# Designing a minibinder for a bacterial bAvd-like protein

The target is a bacterial bAvd-like domain-containing protein, possibly just one domain of it.

Target sequence: MKNFLSTPPPEGFEAPLIHVFCDFYKKIYFISQKIPKRDRFGIFAKIENICLEIINLIIAASLEIKINKFPILTSARIKIETLKRLIRITYELNVIERKKYLNLESDLQEISKMTNGWIKYLK

Starting binder sequence: SEEIEEIISEIPKAINFIALLNSMIEAALYGEPEEEDLEGEEAEELEELREENRAKRVAYLEQQMAAHEQYLGELIQQLQ

Folding the sequences together gives this model.
Amino acid sequence: MKNFLSTPPPEGFEAPLIHVFCDFYKKIYFISQKIPKRDRFGIFAKIENICLEIINLIIAASLEIKINKFPILTSARIKIETLKRLIRITYELNVIERKKYLNLESDLQEISKMTNGWIKYLK
Amino acid sequence: SEEIEEIISEIPKAINFIALLNSMIEAALYGEPEEEDLEGEEAEELEELREENRAKRVAYLEQQMAAHEQYLGELIQQLQ
């Protein structure tokens, strides 16, 4: 029996999407430290809360039975679209610079595709 | 036995997870393009980042798929 991944636990079955989204949240966390208080406790606080809600939904989808996964993932997909819009707004308001915006937008596009791949698998 | 029943219960989980990983890889490679409002240099920079992120994503997903395919093989071997 191989020891590296010979016994992947159930938690490992959701690792792709949760791994990627947690990496995205870490970027949001570090950017938040570098912006003015007004924006940090305003639009960025909302962004961070939505990130934590999405993490909860991904974990819930991993733990639920198949019939219940679809509505949970649909809710996560909607919140991801909200994130894209809010992050675009932070760029339009000059809260974050172009390089940071493009990086975050690219991440969310890939996260969106992974989420859609999971939803498609369930159908 | 209890050990055999655990192996049998793990096989469909591994098969389903491999299918899920394949669906995510297909979405990364061939999924609908995201609509964007960017033009010029911003669009070019985004495209470079998307290509880099897509390559990283696919590599990660392929690594996970290979690991679970190996795990599935080990489960099947245990039944023999």
């Amino acid at each position: 029996m191989k020891n590296f991944l010979s016994t992947p636990p159930p938690e490992g079955f959701e690792a792709p999407l949760i791994h990627v989204f947690c990496d995205f949240y870490k970027k949001i966390y570090f950017i938040s430290q570098k912006i003015p208080k007004r924006d940090r406790f305003g639009i960025f606080a909302k962004i961070e809360n939505i990130c934590l809600e999405i993490i909860n939904l991904i974990i819930a989808a991993s733990l639920e039975i198949k019939i219940n996964k679809f509505p949970i993932l649909t809710s996560a997909r909607i919140k991801i679209e909200t994130l894209k819009r809010l992050i675009r707004i932070t760029y339009e308001l000059n809260v974050i610079e172009r390089k940071k915006y493009l990086n975050l937008e690219s991440d969310l596009q890939e996260i969106s595709k992974m989420t859609n791949g999971w939803i498609k698998y369930l159908k | 036995s209890e050990e055999i029943e655990e192996i049998i219960s793990e096989i469909p989980k591994a098969i389903n997870f491999i299918a899920l990983l394949n669906s995510m890889i297909e979405a990364a490679l061939y999924g609908e393009p995201e609509e964007e409002d960017l033009e010029g240099e911003e669009a070019e920079e985004l495209e470079e980042l998307r290509e880099e992120n897509r390559a990283k994503r696919v590599a990660y997903l392929e690594q996970q798929m290979a690991a679970h395919e190996q795990y599935l093989g080990e489960l099947i071997q245990q039944l023999q």

Every structure and binding outcome here is a computational prediction, not a measurement.

## 1. N16L and R50Y

With N16L and R50Y, the binder is predicted to bind far more weakly than the starting design, which remains the baseline. Binder N16 and R50 form backbone hydrogen bonds with target Y121 and S106, respectively. The mutant has no reliable modelled position on the target, so neither swap can be singled out.

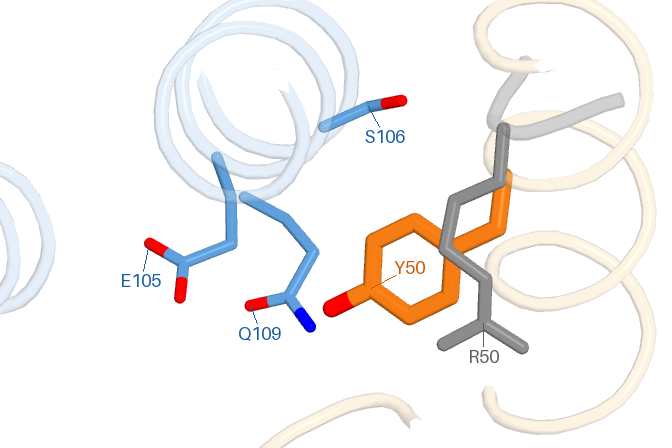
R50Y near target E105, S106 and Q109, with the old side chain gray, the new one orange and target residues blue. Each close-up shows one of several predicted models, with close polar atoms joined by dashes; the text counts only contacts that most of the models share.

## 2. A28G

A28G leaves predicted affinity about the same, and the baseline stays. Alanine and glycine both only graze target E110 and K113, suggesting that this methyl group in the binder's first helix contributes little.

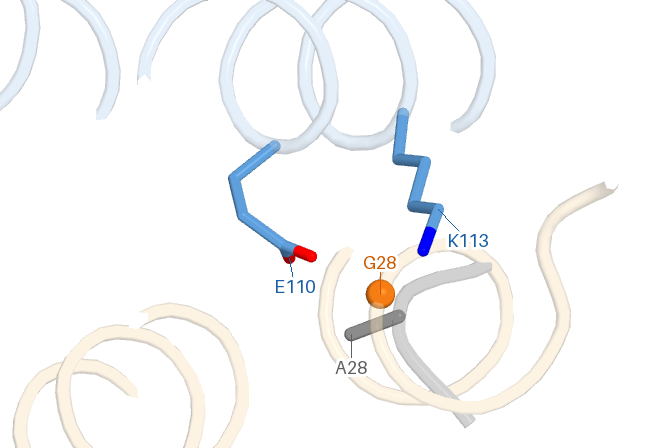
A28G beside target E110 and K113.

## 3. L46D

Predicted affinity decreases sharply with L46D, which is dropped. In the binder's second helix, L46 rests against target E105 and S106. The mutant cannot be placed with confidence, but aspartate plausibly both removes nonpolar surface and brings a negative charge near the target's glutamate.

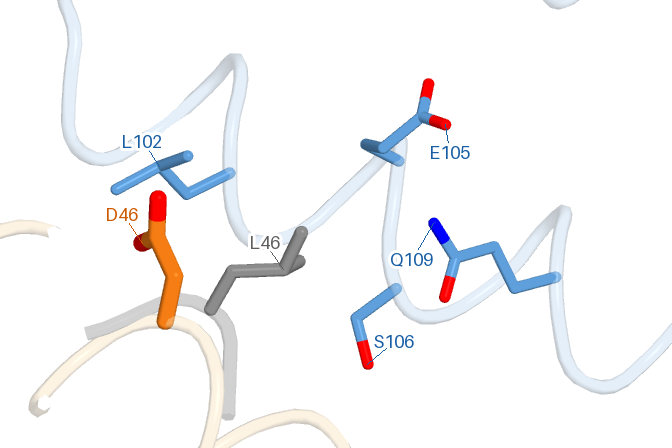
L46D, overlaid on the earlier design's pose, with target L102, E105, S106 and Q109.

## 4. A28W

A28W is expected to hurt and is not kept. Where alanine hardly reaches the target, tryptophan lies against target E110, K113 and M114 and hydrogen-bonds to E110. However, binder K-free position 57, an arginine, loses contact with target M114, and binder L49 loses its backbone hydrogen bond with target S106. The large ring may gain its contacts by displacing its neighbors.

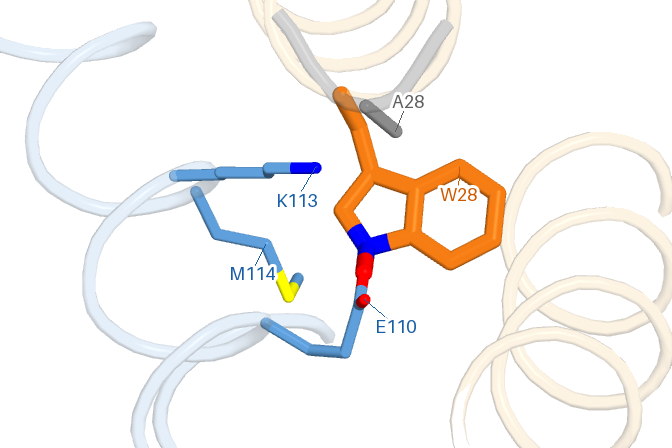
A28W with target E110, K113 and M114.

## 5. L46T and E74Q

Together, L46T and E74Q are predicted to destabilize the complex severely, so the baseline stands. No dependable pose shows what becomes of binder L46's contacts with target E105 and S106, or binder E74's with target S6. Given mutant 3, losing the leucine is the likelier cause, though E74Q is not tested alone.

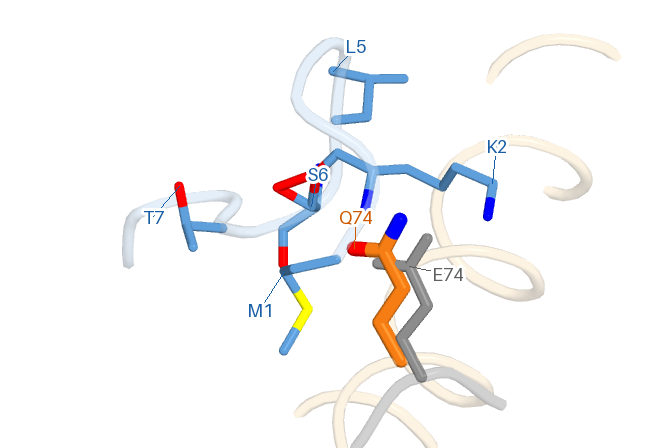
E74Q, overlaid on the earlier design's pose, near target M1, K2, L5, S6 and T7.

## 6. L20F and Y71V

The pair L20F and Y71V is predicted to be harmless but no improvement, and is left behind. In the first helix, phenylalanine keeps leucine's contacts with target W118 and Y121 and adds F13 and P16. Valine at binder position 71 trades a faint touch on target L5, T7 and P8 for contact with F4. Binder A19 and H68 lose their contacts with target Y121 and F13, respectively, so gains and losses may cancel.

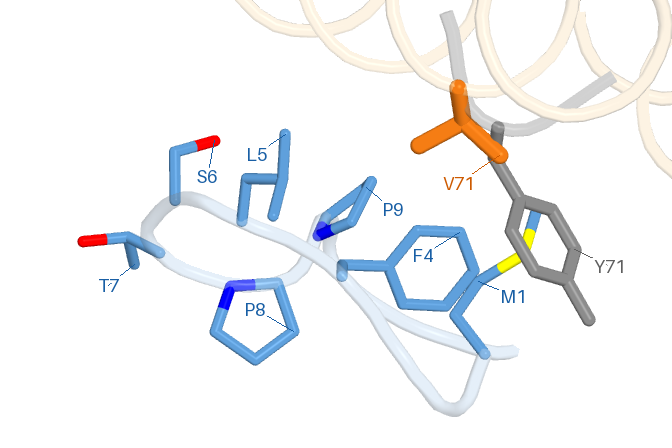
Y71V near target F4, L5, T7 and P8.

## 7. A19Y and H68Q

Combining A19Y with H68Q gives a mutant predicted to bind more weakly, and neither is retained. Binder Y19 meets target Y121 just as alanine does, while glutamine loses histidine's contact with target F13. Binder L21 also leaves target P16. Thinner coverage of this hydrophobic patch may be the cost, but either swap could be responsible.

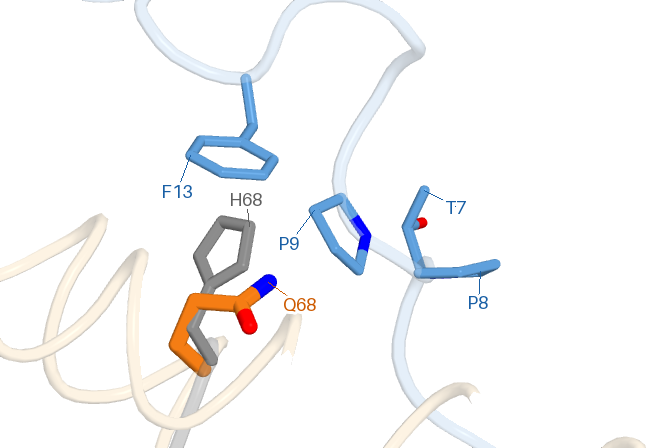
H68Q near target T7, P8, P9 and F13.

## 8. A14N and A27V

A14N with A27V is predicted to be harmful, leaving the baseline unchanged. Both sit in the first helix. Binder position 14 only brushes target F13 before and after, while valine turns a marginal contact into firm contact with target K113, G117 and K120. Binder E26 even gains a salt bridge to target K120. The contacts do not explain the decline, though both new residues favor helices less than alanine does.

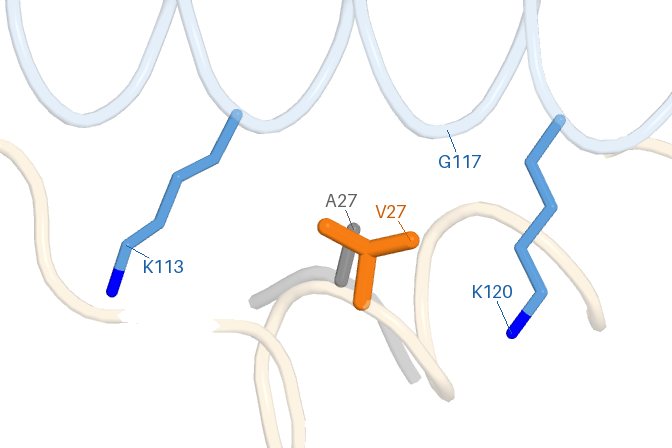
A27V with target K113, G117 and K120.

## 9. E34H

E34H is expected to make little difference and is not adopted. In the binder's loop, E34 forms a salt bridge with target K84 but also sits near negatively charged target E81. Histidine gives up both attraction and repulsion, touching target K84 and Q109 and making a backbone hydrogen bond with the latter. It looks like an even trade.

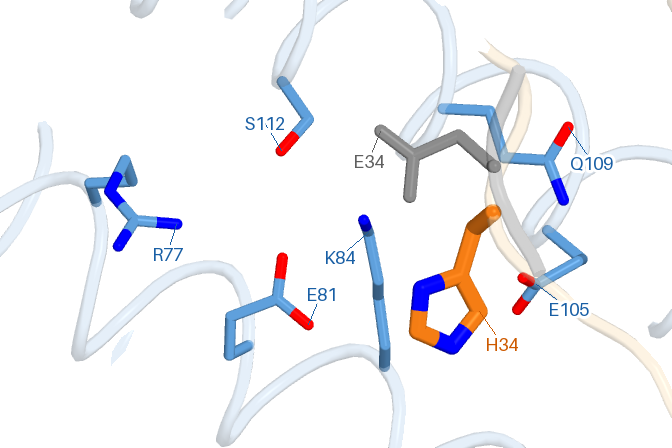
E34H among target E81, K84, E105 and Q109.

## 10. E74F

Predicted affinity holds steady with E74F, so the baseline remains. Late in the second helix, this position shifts its contact from target S6 to T7. Accepting both an acid and an aromatic ring suggests an undemanding site.

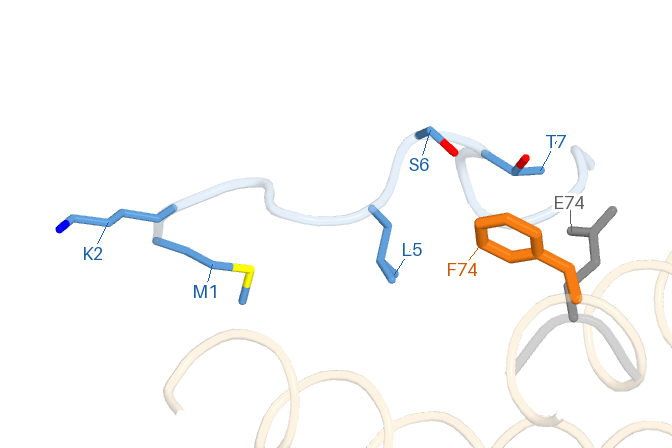
E74F near target L5, S6 and T7.

## 11. E42Q and R57Q

Swapping in E42Q and R57Q together is predicted to be neutral, and neither carries forward. Binder Q42 still touches target R98 but lacks glutamate's hydrogen bond to target Y91. Binder Q57 lies against target V20 and M114 as arginine does, which suggests that arginine's charge is doing little there.

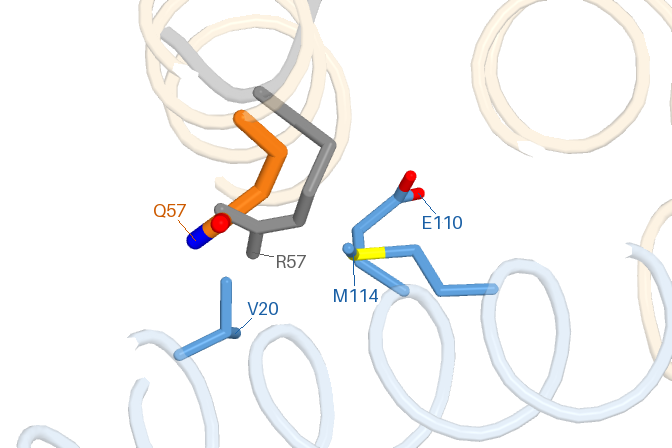
R57Q with target V20, E110 and M114.

## 12. R57K

The R57K mutant is predicted to bind more tightly and becomes the baseline. Lysine keeps arginine's contacts with target V20 and M114, adds E110 and I111, and forms a salt bridge with target D107. Binder N53 loses its hydrogen bond to that aspartate. Lysine's slimmer tip probably places the charge better than arginine's does, while glutamine has no charge to offer.

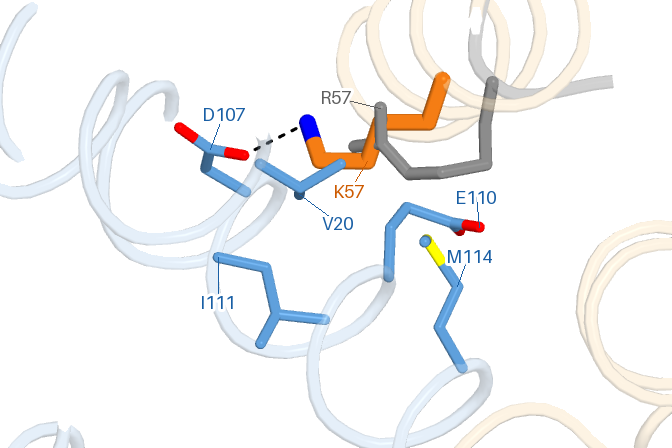
R57K with target V20, D107, E110, I111 and M114.

## 13. E36V

Predicted affinity increases with E36V, which joins R57K in the baseline. This loop position exchanges a hydrogen bond to target Q109 for contact with target E105. In several earlier mutants binder E36 lies close to that glutamate, so removing its charge may relieve repulsion. Nearby, binder D37 trades its salt bridge with target R88 for a backbone hydrogen bond, and binder E41 gains a backbone hydrogen bond with target R98.

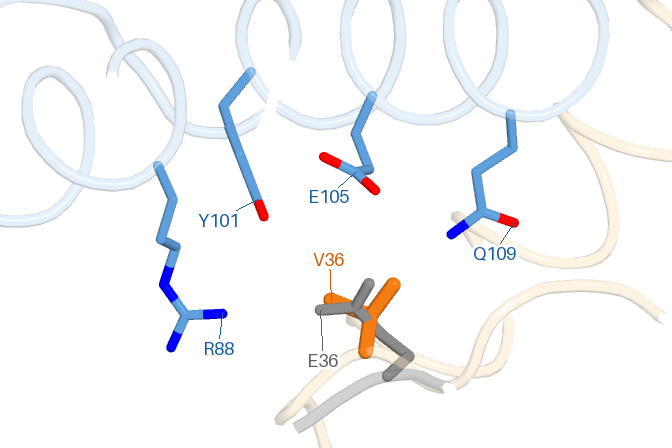
E36V near target R88, Y101, E105 and Q109.

## 14. L38Y

L38Y is predicted to destabilize the complex and is set aside. Tyrosine keeps leucine's contact with target Y101 and adds a hydrogen bond to it. Yet binder D37 loses its backbone bond with target R88, and binder L46 leaves target E105. The bigger ring may push the loop out of a favorable arrangement.

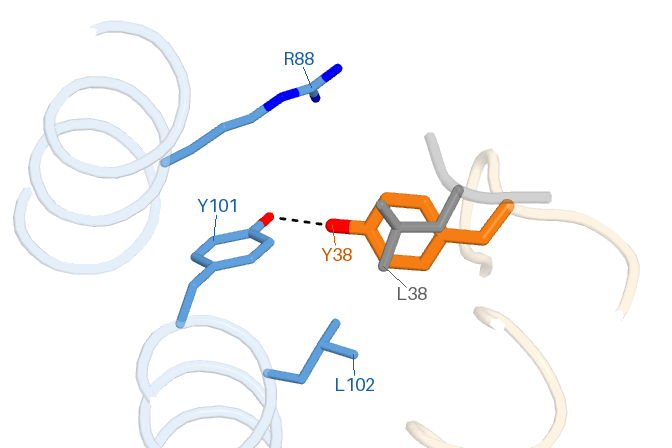
L38Y with target R88, Y101 and L102.

## 15. E39D and Q78A

E39D and Q78A together are expected to help, and both enter the baseline. Binder loop position 39 has no consistent target contact with either acid. Near the end of the second helix, alanine settles against target F4, whereas glutamine only skims F4 and L5. Binder L38 also moves from target Y101 to L102. A better nonpolar fit or a reshaped loop could explain the gain, and the two swaps cannot be separated.

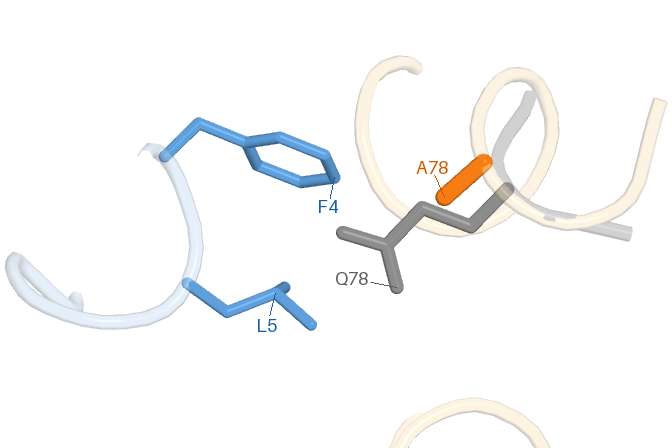
Q78A beside target F4 and L5.

## 16. G31E

With G31E, predicted affinity is essentially unchanged, and the baseline is retained. Glycine in the binder's loop scarcely reaches target K113, whereas glutamate touches K113 and N116 and hydrogen-bonds to the latter. Competition from water may offset this polar gain.

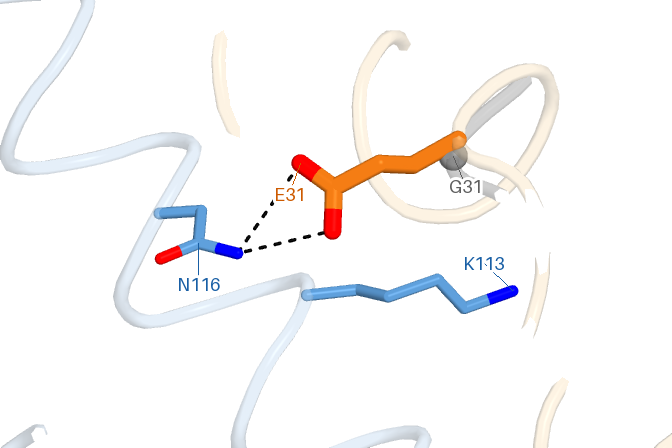
G31E with target K113 and N116.

## 17. N53A

N53A is predicted to be harmless, without enough benefit to be kept. In the second helix, asparagine hydrogen-bonds to target S106 and touches D107. Alanine simply rests against S106, while binder K57 adds close contact with target D107. The asparagine's hydrogen bond appears dispensable.

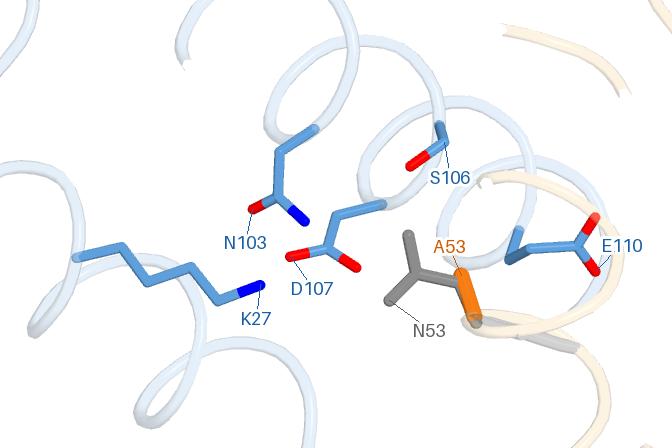
N53A near target N103, S106, D107 and E110.

## The best design and what the target favors

Mutant 15 is the overall best, carrying E36V, E39D, R57K and Q78A. It is predicted to bind far more tightly than the starting design, with a confidently modelled interface.

Final binder sequence: SEEIEEIISEIPKAINFIALLNSMIEAALYGEPEEVDLDGEEAEELEELREENRAKKVAYLEQQMAAHEQYLGELIQALQ

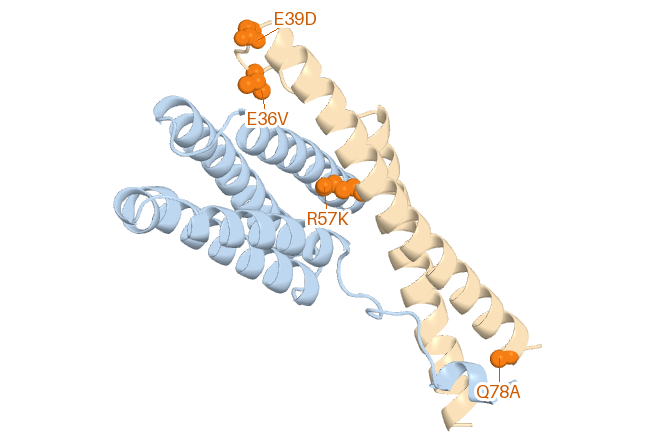
The final complex, with the target pale blue, the binder pale orange and the changed side chains as orange spheres.

The predictions favor nonpolar coverage of target F13, P16, W118 and Y121. Binder F17, L20, L21 and M24 supply much of it, supported by Y60, L61, H68 and Y71, although none of these is tested alone. Along the target helix bearing L102, E105 and S106, they favor keeping leucine at binder position 46, since both mutants with a short polar residue there show large predicted losses.

Charge seems to help only when well placed. Lysine at binder position 57 reaches target D107 while its carbon chain lies against V20 and M114, and binder E41 and E45 pair with target R98. Beside target E105, the predictions prefer valine to glutamate at binder position 36. Alanine at binder position 78 fits against target F4, though its benefit is seen only together with E39D.

Binder positions 31, 34, 53 and 74 tolerate the swaps tried. The predictions argue against an acid at binder position 36 or 46, and against large aromatic rings at 28 and 38, where a new hydrogen bond comes with lost contacts elsewhere and lower predicted affinity.